# Fitting a minibinder to a RelE/StbE toxin

Let's begin with a phenylalanine. It sits in a loop, between a pair of glycines and a proline, near a helix that offers both greasy and acidic side chains. This is our site, and the target is an addiction module toxin of the RelE/StbE family from Cyanobacteriota.

Here is the target: MAIRSKYLFKTHPKVENEDLKSLPDVLERDFWEIYQLILKADPYRCGGFPNHPLKGKLKGYRALEIDWEGVAYRLVYRVYEKPSPRRVLVISFAEHDPAYEKAVARVKN

And here is our starting minibinder, 71 residues long: MTELEEVLKLFLEVSDEESVKRLEKKLKKMKKKGKLTSFQLRYMLRVAKNESQMEREEFKENYVEYREENQ

Predicted starting complex, target first:
């Protein structure tokens, strides 16, 4: 059976350098699996995992809605279909409000 | 039939609350053996409870490929 191409995984440097270090250990460990299981094959449908497109300053970006121990987290990312190879870029991963604030700051830079 | 194949069969056969409980029990057993992560357990249960048969078949194919690439 032919294997369809998948989206490559890219991250903004501050996700690894800042965001992951500030997350609960469980969510930091989940980060790679989130890409592998949720984003890699279809980053729009995400296998039905809660997600939505963003508006305003983050138009063109999307967010995964991750709840952990009563706290709302967001993984903010963008899908690039062109140029090849197609990929997802994760720009922030944090609690709800900080996730969007960090994403806005990082998009402008 | 391997343990993974048995679990995936249960995953595809989910139809009611009782079958969800059987799947969860098997997933917890595999997790305790270190054969799947907490995230995989939570995500598989979510998909089993909320997605159609066709979507669960697609998940199974992607998940099997994931395990082969990471085993």
């Amino acid at each position: 059976m032919a294997i369809r191409s998948k989206y490559l995984f890219k991250t903004h440097p501050k996700v690894e350098n800042e965001d992951l270090k500030s997350l609960p250990d469980v969510l930091e460990r989940d980060f790679w699996e989130i890409y592998q299981l949720i984003l890699k094959a279809d980053p729009y449908r995400c296998g039905g995992f809660p997600n939505h497109p963003l508006k305003g300053k983050l138009k063109g970006y999307r967010a995964l809605e991750i709840d952990w121990e009563g706290v709302a987290y967001r993984l903010v990312y963008r899908v690039y279909e062109k140029p090849s190879p197609r990929r997802v870029l994760v720009i922030s991963f944090a609690e709800h409000d900080p996730a969007y604030e960090k994403a806005v700051a990082r998009v402008k830079n | 039939m391997t343990e993974l194949e048995e679990v995936l069969k249960l995953f595809l056969e989910v139809s009611d609350e009782e079958s969800v409980k059987r799947l969860e029990k098997k997933l917890k057993k595999m997790k305790k053996k270190g054969k799947l992560t907490s995230f995989q357990l939570r995500y598989m249960l979510r998909v089993a409870k909320n997605e159609s048969q066709m979507e669960r078949e697609e998940f199974k194919e992607n998940y099997v490929e994931y395990r082969e690439e990471n085993q």

Every structure and binding effect that follows is computed, and none is measured.

At the start, the binder's third helix lays Phe39 and Tyr43 against target Leu37 and Ile38, while its Arg42 pairs with target Asp30. The fourth helix presents glutamates to target Lys6, Lys40 and Arg45. Each round mutates the best design so far, which we'll call the parent sequence. Mutations always refer to the binder.

## Round 1: R42T, E58D, E65D

The outcome of R42T, E58D and E65D: a less stable predicted complex. The original side chains form salt bridges with target Asp30, Arg45 and Lys6, respectively. Threonine drops a charge and the aspartates have less reach, which may strain that network, though the variant cannot be placed reliably. We keep the starting design.

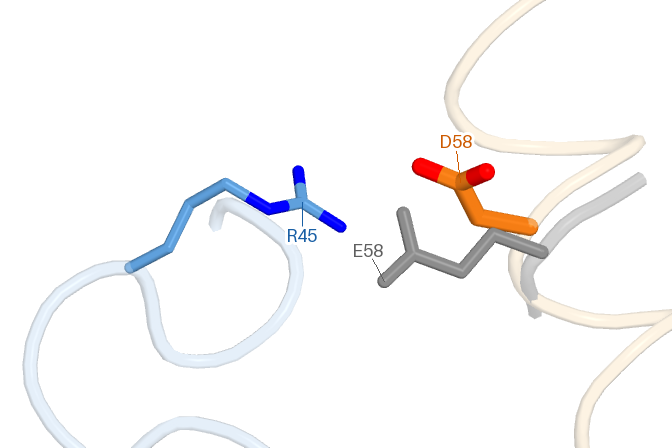
E58D beside target Arg45, laid onto the earlier pose, with the old side chain gray, the new one orange and the target blue. These views use one predicted model apiece and draw its polar contacts as dashes; the text goes by what most predictions agree on, which may be fewer bonds.

## Round 2: R42Y, Y43Q, E58L

So, R42Y, Y43Q and E58L versus the parent sequence: the variant is predicted to bind more weakly. It removes the charges facing target Asp30 and Arg45, along with the ring lying on target Leu37, Ile38 and Phe49. Without a trustworthy pose, we can't say what replaces them.

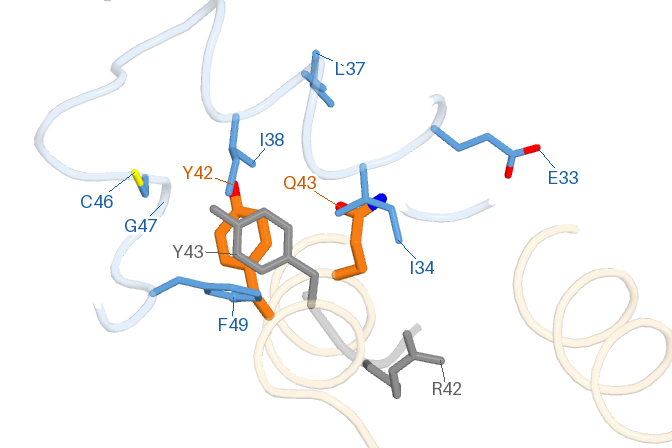
Y43Q and R42Y, with target residues including Glu33, Leu37, Ile38 and Phe49.

## Round 3: F39Y, E55S, N70E

A quick pass on F39Y, E55S and N70E: they seem to hurt predicted binding. Binder Phe39 nestles against the target helix, where an added hydroxyl might fit poorly. Binder Glu55 gives up the charge that pairs with target Arg45, while binder Asn70 has little contact to lose. The new pose is uncertain, and so is the cause.

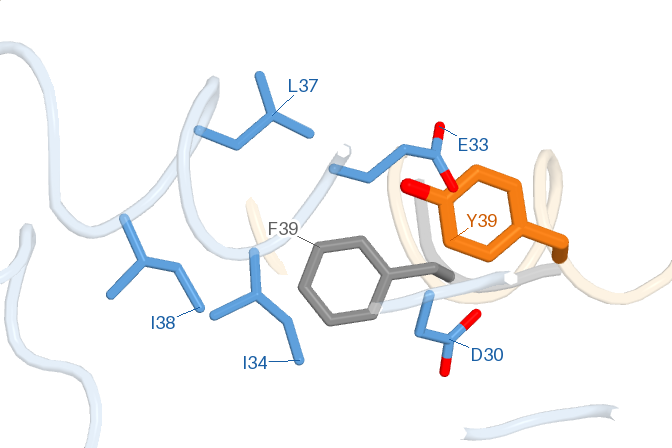
F39Y laid onto the earlier pose, among target Asp30, Glu33, Ile34, Leu37 and Ile38.

## Round 4: Y43S, M54E, Y63F

The outcome of Y43S, M54E and Y63F: a far more stable predicted complex. Of the old tyrosine's contacts, binder Ser43 keeps only target Phe49. In the fourth helix, Phe63 now rests on target Leu37, which its tyrosine only grazes, and position 54 has no lasting contact before or after.

Binder Phe39, Arg46 and Val47 gain packing against target Phe49, Gly48 and Gly47, respectively, although binder Glu58 and Glu69 lose salt bridges to target Arg45 and Lys40. Perhaps a small residue at 43 lets the third helix settle against the loop, but the mutations share the credit. This becomes the parent sequence.

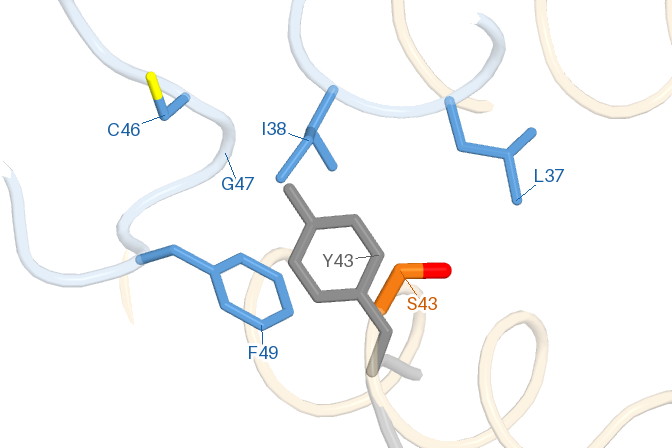
Y43S with target Leu37, Ile38, Cys46, Gly47 and Phe49.

## Round 5: S43E

So, S43E versus the parent sequence: the variant binds far more weakly in the prediction. The serine sits against target Phe49, and glutamate yields no dependable pose. A longer, charged side chain probably pays heavily for shedding water beside that ring. Serine stays.

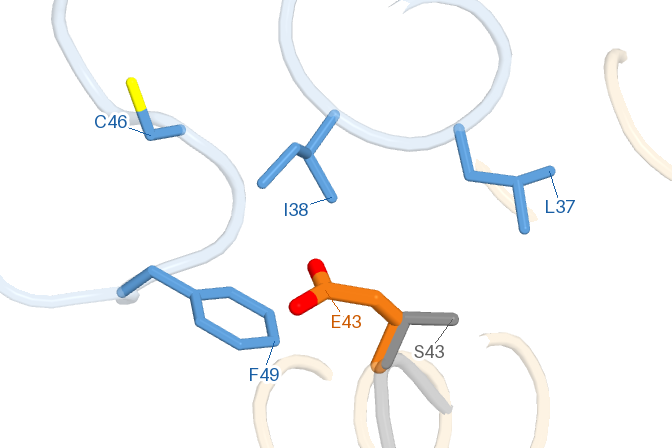
S43E laid onto the earlier pose, near target Leu37, Ile38, Cys46 and Phe49.

## Round 6: F63R

A quick pass on F63R: it seems to hurt predicted binding badly. Binder Phe63 gives target Leu37 a nonpolar partner, and arginine's charge presumably suits that spot poorly, though we have no firm structure to check.

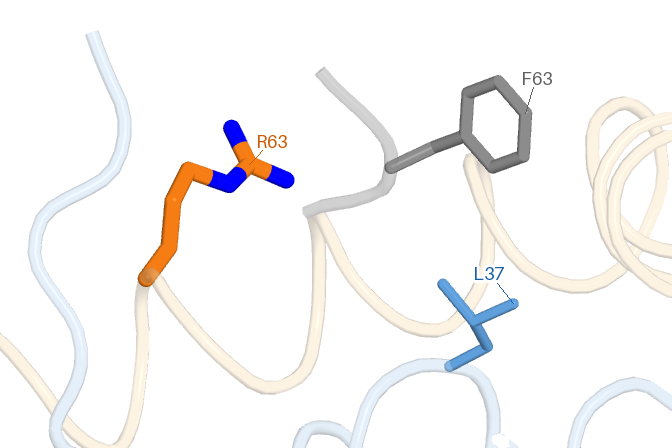
F63R laid onto the earlier pose, beside target Leu37.

## Round 7: F39N

The outcome of F39N: the modelled complex is greatly destabilized. The binder's ring spans target Asp30, Glu33, Ile34, Leu37 and Phe49, touching both helix and loop. Small, polar asparagine likely cannot cover that surface, and no convincing pose emerges. Because this mutation comes alone, we can pin the loss on position 39.

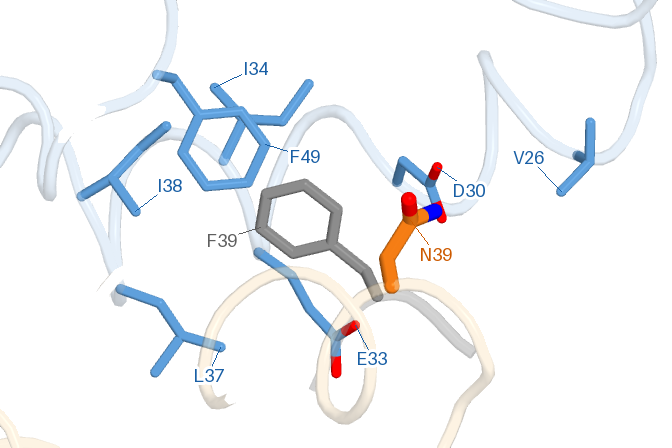
F39N laid onto the earlier pose, with target residues including Ile34, Leu37 and Phe49.

## Round 8: T37N, F39N, R46I

So, T37N, F39N and R46I versus the parent sequence: much weaker predicted binding, with no settled pose. We replace binder Thr37, which hydrogen-bonds to target Glu33 from a loop, and binder Arg46, which lies along target Gly48 and Phe49. F39N alone is enough for a large loss, so we learn little about its companions.

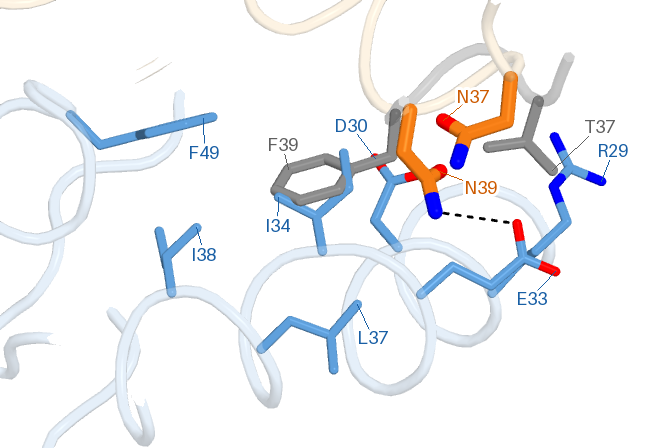
F39N and T37N, with target residues including Asp30, Glu33, Leu37 and Phe49.

## Round 9: E6K, F39L, R46H

A quick pass on E6K, F39L and R46H: predicted binding seems to suffer severely, and the pose is unresolved. Binder Glu6, in the first helix, has no regular target partner. Leucine at 39 is greasy but lacks the broad ring, and histidine at 46 has less reach along the target loop. Either could contribute.

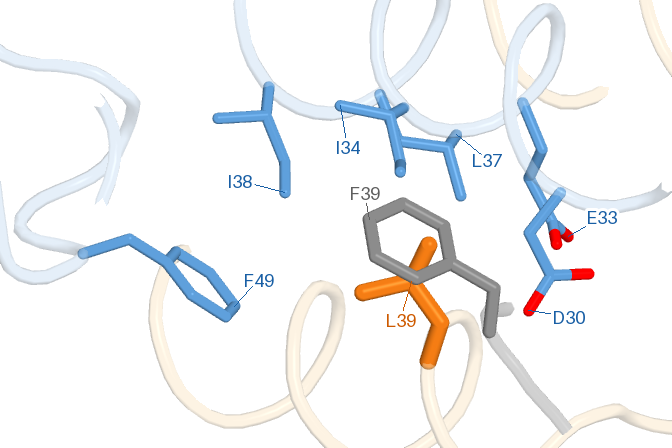
F39L among target Asp30, Glu33, Ile34, Leu37, Ile38 and Phe49.

## Round 10: L12M, R46M, E51G

The outcome of L12M, R46M and E51G: they are predicted to stabilize the complex. Binder Met46 keeps arginine's packing against target Gly48 and Phe49, and position 12 stays out of the interface. Glycine at 51, in a binder loop, merely brushes target Arg45, giving up a salt bridge there, packing against target Gly47 and a hydrogen bond to the target's Gly48 backbone.

Elsewhere, binder Glu65 gains a salt bridge to target Lys40, but binder Glu55 nears the like charge of target Asp42, and binder Tyr66 leaves target Trp32. These contacts don't readily explain the gain. All three mutations enter the parent sequence.

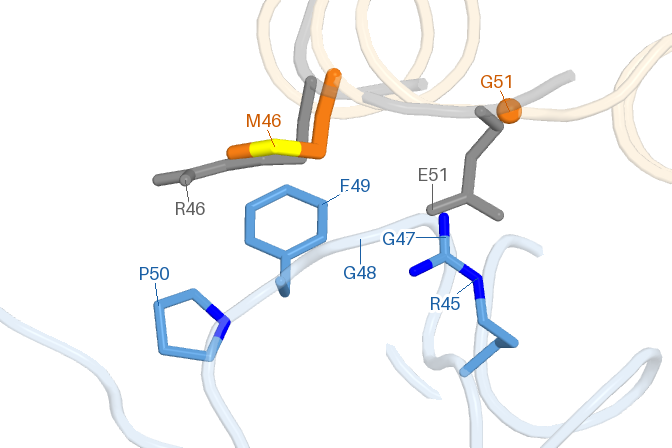
R46M and E51G with target Arg45, Gly47, Gly48, Phe49 and Pro50.

## Round 11: F39I, M46H, E69K

So, F39I, M46H and E69K versus the parent sequence: the variant is expected to bind far more weakly, and its position is unclear. Binder Glu69 has no steady partner by now, whereas Phe39 and Met46 both touch target Phe49. Branched isoleucine and polar histidine may fail to reproduce that packing.

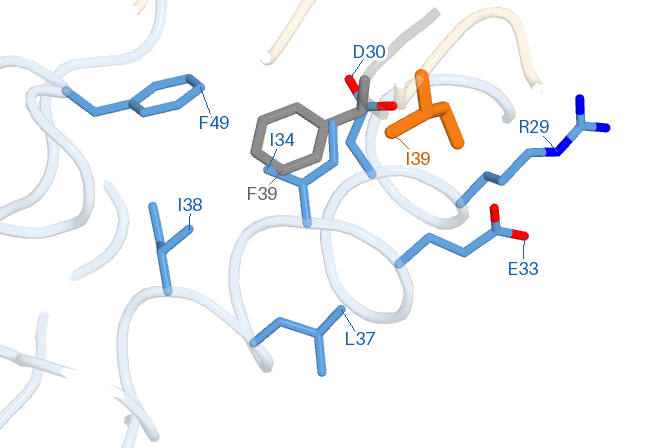
F39I with target residues including Glu33, Ile34, Leu37 and Phe49.

## Round 12: Q40N, S43F, F63V

A quick pass on Q40N, S43F and F63V: they seem to hurt modelled binding, and the binder docks differently. Position 40 trades a hydrogen bond with target Glu33 for one with Asp30. Binder Phe43 reaches target Ile34, Ile38 and Phe49, while position 63 moves from target Leu37 to Glu33. The bulk at 43 may be forcing a poorer overall fit.

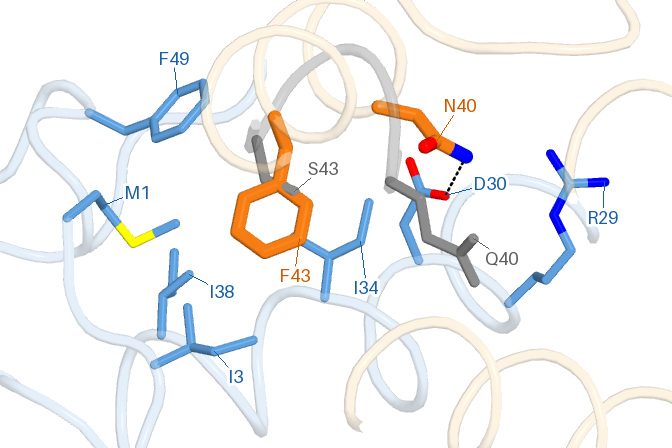
S43F and Q40N, with target residues including Asp30, Ile34, Ile38 and Phe49.

## Round 13: M44L, N50H, E58T

The outcome of M44L, N50H and E58T: predicted stability is about unchanged. Position 44 stays out of contact, and position 50 keeps a backbone hydrogen bond with target Arg45. Position 58 moves from target Ala41 to Arg4. Extra packing by binder Phe39 and Gln40 may offset a lost salt bridge between binder Glu65 and target Lys40. The parent sequence stands.

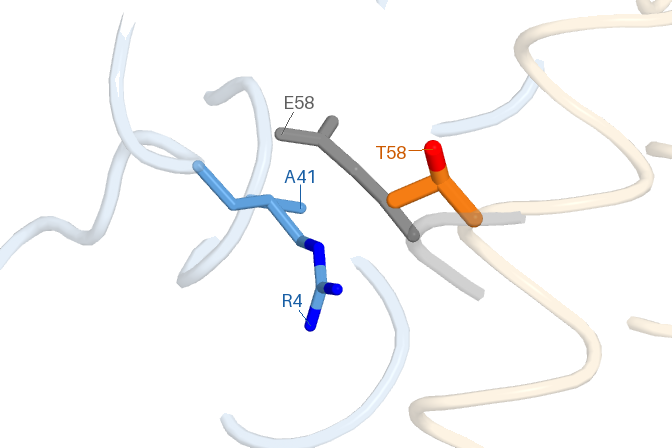
E58T with target Arg4 and Ala41.

## Round 14: F39I, E55R, E58L

So, F39I, E55R and E58L versus the parent sequence: far weaker computed binding, in a different pose. Binder Ile39 retains target Glu33, Ile34 and Leu37 but misses Asp30 and Phe49. Reversing the charge at 55 removes a salt bridge to target Arg45, and position 58 moves from target Ala41 to Gly48. Lost packing and lost attraction plausibly combine.

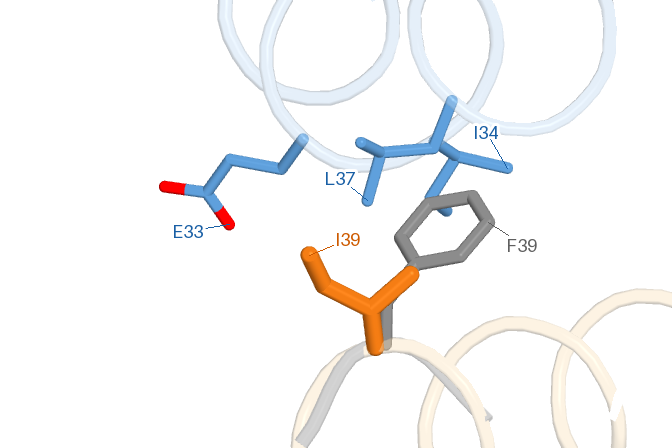
F39I with target Glu33, Ile34 and Leu37, the old binder laid onto the new pose.

## Round 15: F39L, M46H, K60I

A quick pass on F39L, M46H and K60I: they seem to cut predicted binding sharply, leaving no credible pose. Binder Lys60 makes no consistent target contact, so suspicion falls again on positions 39 and 46 and their packing around target Phe49.

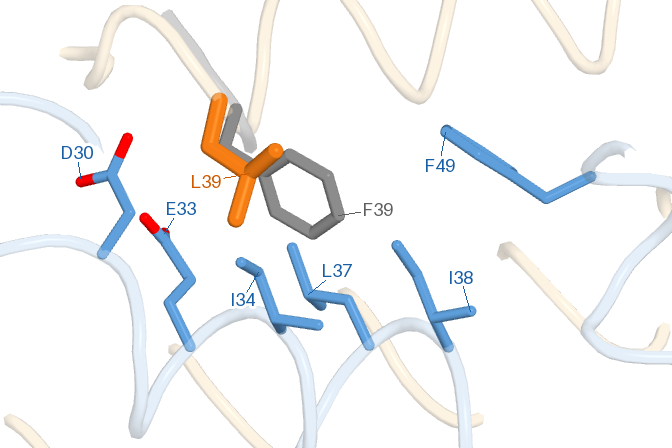
F39L with target residues including Ile34, Leu37, Ile38 and Phe49.

## Round 16: M46R

The outcome of M46R: a more stable predicted complex. The pose shifts, and the restored arginine lies along target Phe49 and Pro50, hydrogen-bonds to the backbone of target Glu65 and forms a salt bridge with target Asp67. Methionine can mimic arginine's greasy stem, but the charged tip appears to add something.

Binder Phe39, Arg42 and Val47 also pick up target Ile38, Trp68 and Phe49, respectively, while binder Asn50 and Glu55 lose contacts with target Arg45. This is our new parent sequence. Notice that it points to L12M, E51G or both as the source of the gain in round 10.

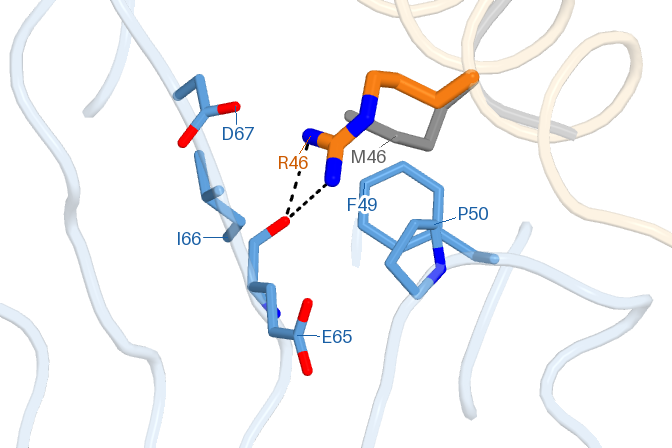
M46R with target Phe49, Pro50, Glu65, Ile66 and Asp67, the old binder laid onto the new pose.

## Round 17: R46K, E58Q, F59Y

So, R46K, E58Q and F59Y versus the parent sequence: weaker predicted binding, with a shifted pose. Binder Lys46 touches target Gly48 and Phe49 but misses Asp67, so charge alone may not replace arginine's forked tip. Binder Gln58 loses the salt bridge to target Arg45. Binder Tyr59 only skims target Leu37, whereas phenylalanine there rests on target Ile38 and Gly47. We can't separate these costs.

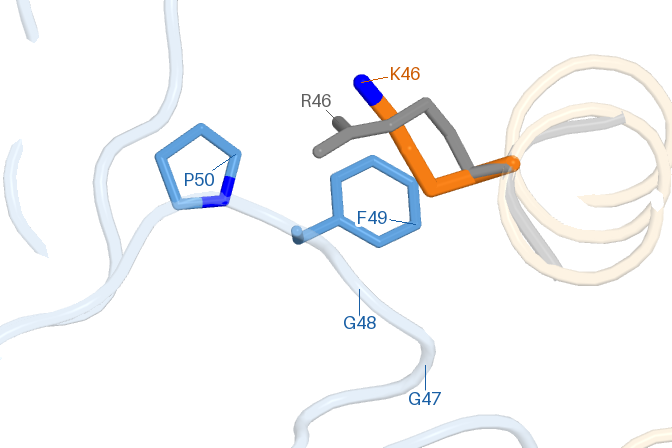
R46K with target Gly47, Gly48, Phe49 and Pro50, the old binder laid onto the new pose.

## Round 18: Y66L

A quick pass on Y66L: it seems to hurt predicted binding. In the fourth helix, leucine preserves the packing against target Glu33, Gln36 and Leu37, but cannot hydrogen-bond to Glu33. The pose also shifts, taking binder Arg42 off target Trp68 and binder Arg46 off target Pro50 and Glu65. The tyrosine may help hold the binder in register, and it stays.

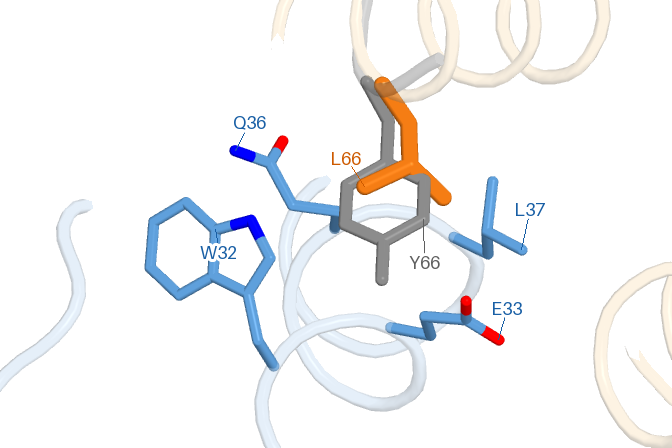
Y66L with target Trp32, Glu33, Gln36 and Leu37, the old binder laid onto the new pose.

## Round 19: F39R, R42W, Y66N

The outcome of F39R, R42W and Y66N: a far less stable predicted complex, with no reliable geometry. We put a charge where a ring meets target Ile34 and Leu37, remove the charge facing target Asp30, and shorten the side chain reaching target Glu33. Any of these could be costly, and none is kept.

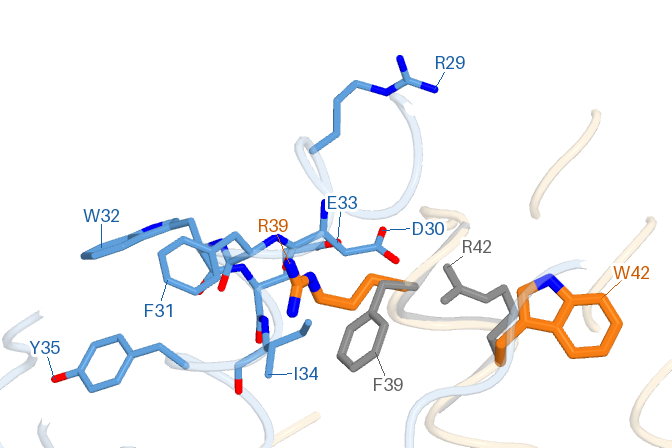
F39R and R42W laid onto the earlier pose, with target residues including Asp30, Glu33 and Ile34.

## The design with L12M, Y43S, E51G, M54E and Y63F

The best design overall comes from round 16. Its predicted binding is far better than the start's, and its interface is modelled with confidence.

Here is its sequence: MTELEEVLKLFMEVSDEESVKRLEKKLKKMKKKGKLTSFQLRSMLRVAKNGSQEEREEFKENFVEYREENQ

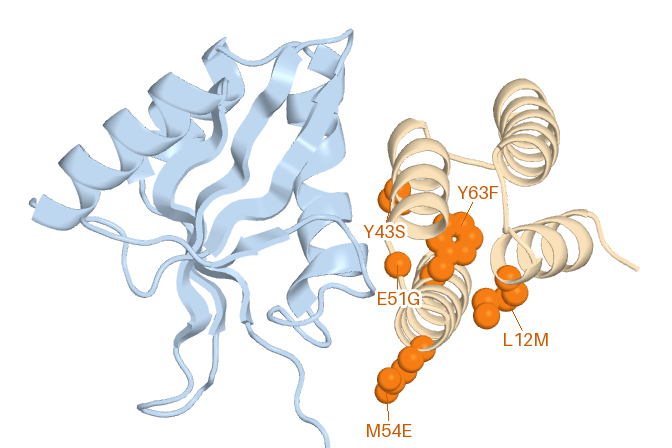
The whole final complex, with the target pale blue, the binder pale orange and the side chains that differ from the start as orange spheres.

## What this target wants

The predictions favor a phenylalanine at binder position 39, spanning target Ile34, Leu37, Ile38 and the residue we began with, Phe49. Every variant that replaces it fares worse, although only asparagine is tested alone. Nearby, they favor a small serine at 43 and an arginine at 46, with its stem on the target loop and its tip at target Asp67.

In the fourth helix, they favor tyrosine at 66, which joins binder Thr37 and Gln40 in hydrogen-bonding to target Glu33. They also favor phenylalanine at 63, though its contact with target Leu37 depends on the pose. Around this core, binder Phe59 covers target Ile38, binder Arg42 pairs with target Asp30, binder Glu54 and Glu58 with target Arg45, and binder Glu65 with target Lys6. Those positions change only alongside others, so their individual worth is less certain.

As for what to avoid, the predictions argue against a smaller or more polar residue at 39, bulk or negative charge at 43, positive charge at 63, and giving up the hydrogen-bonding tips at 46 and 66.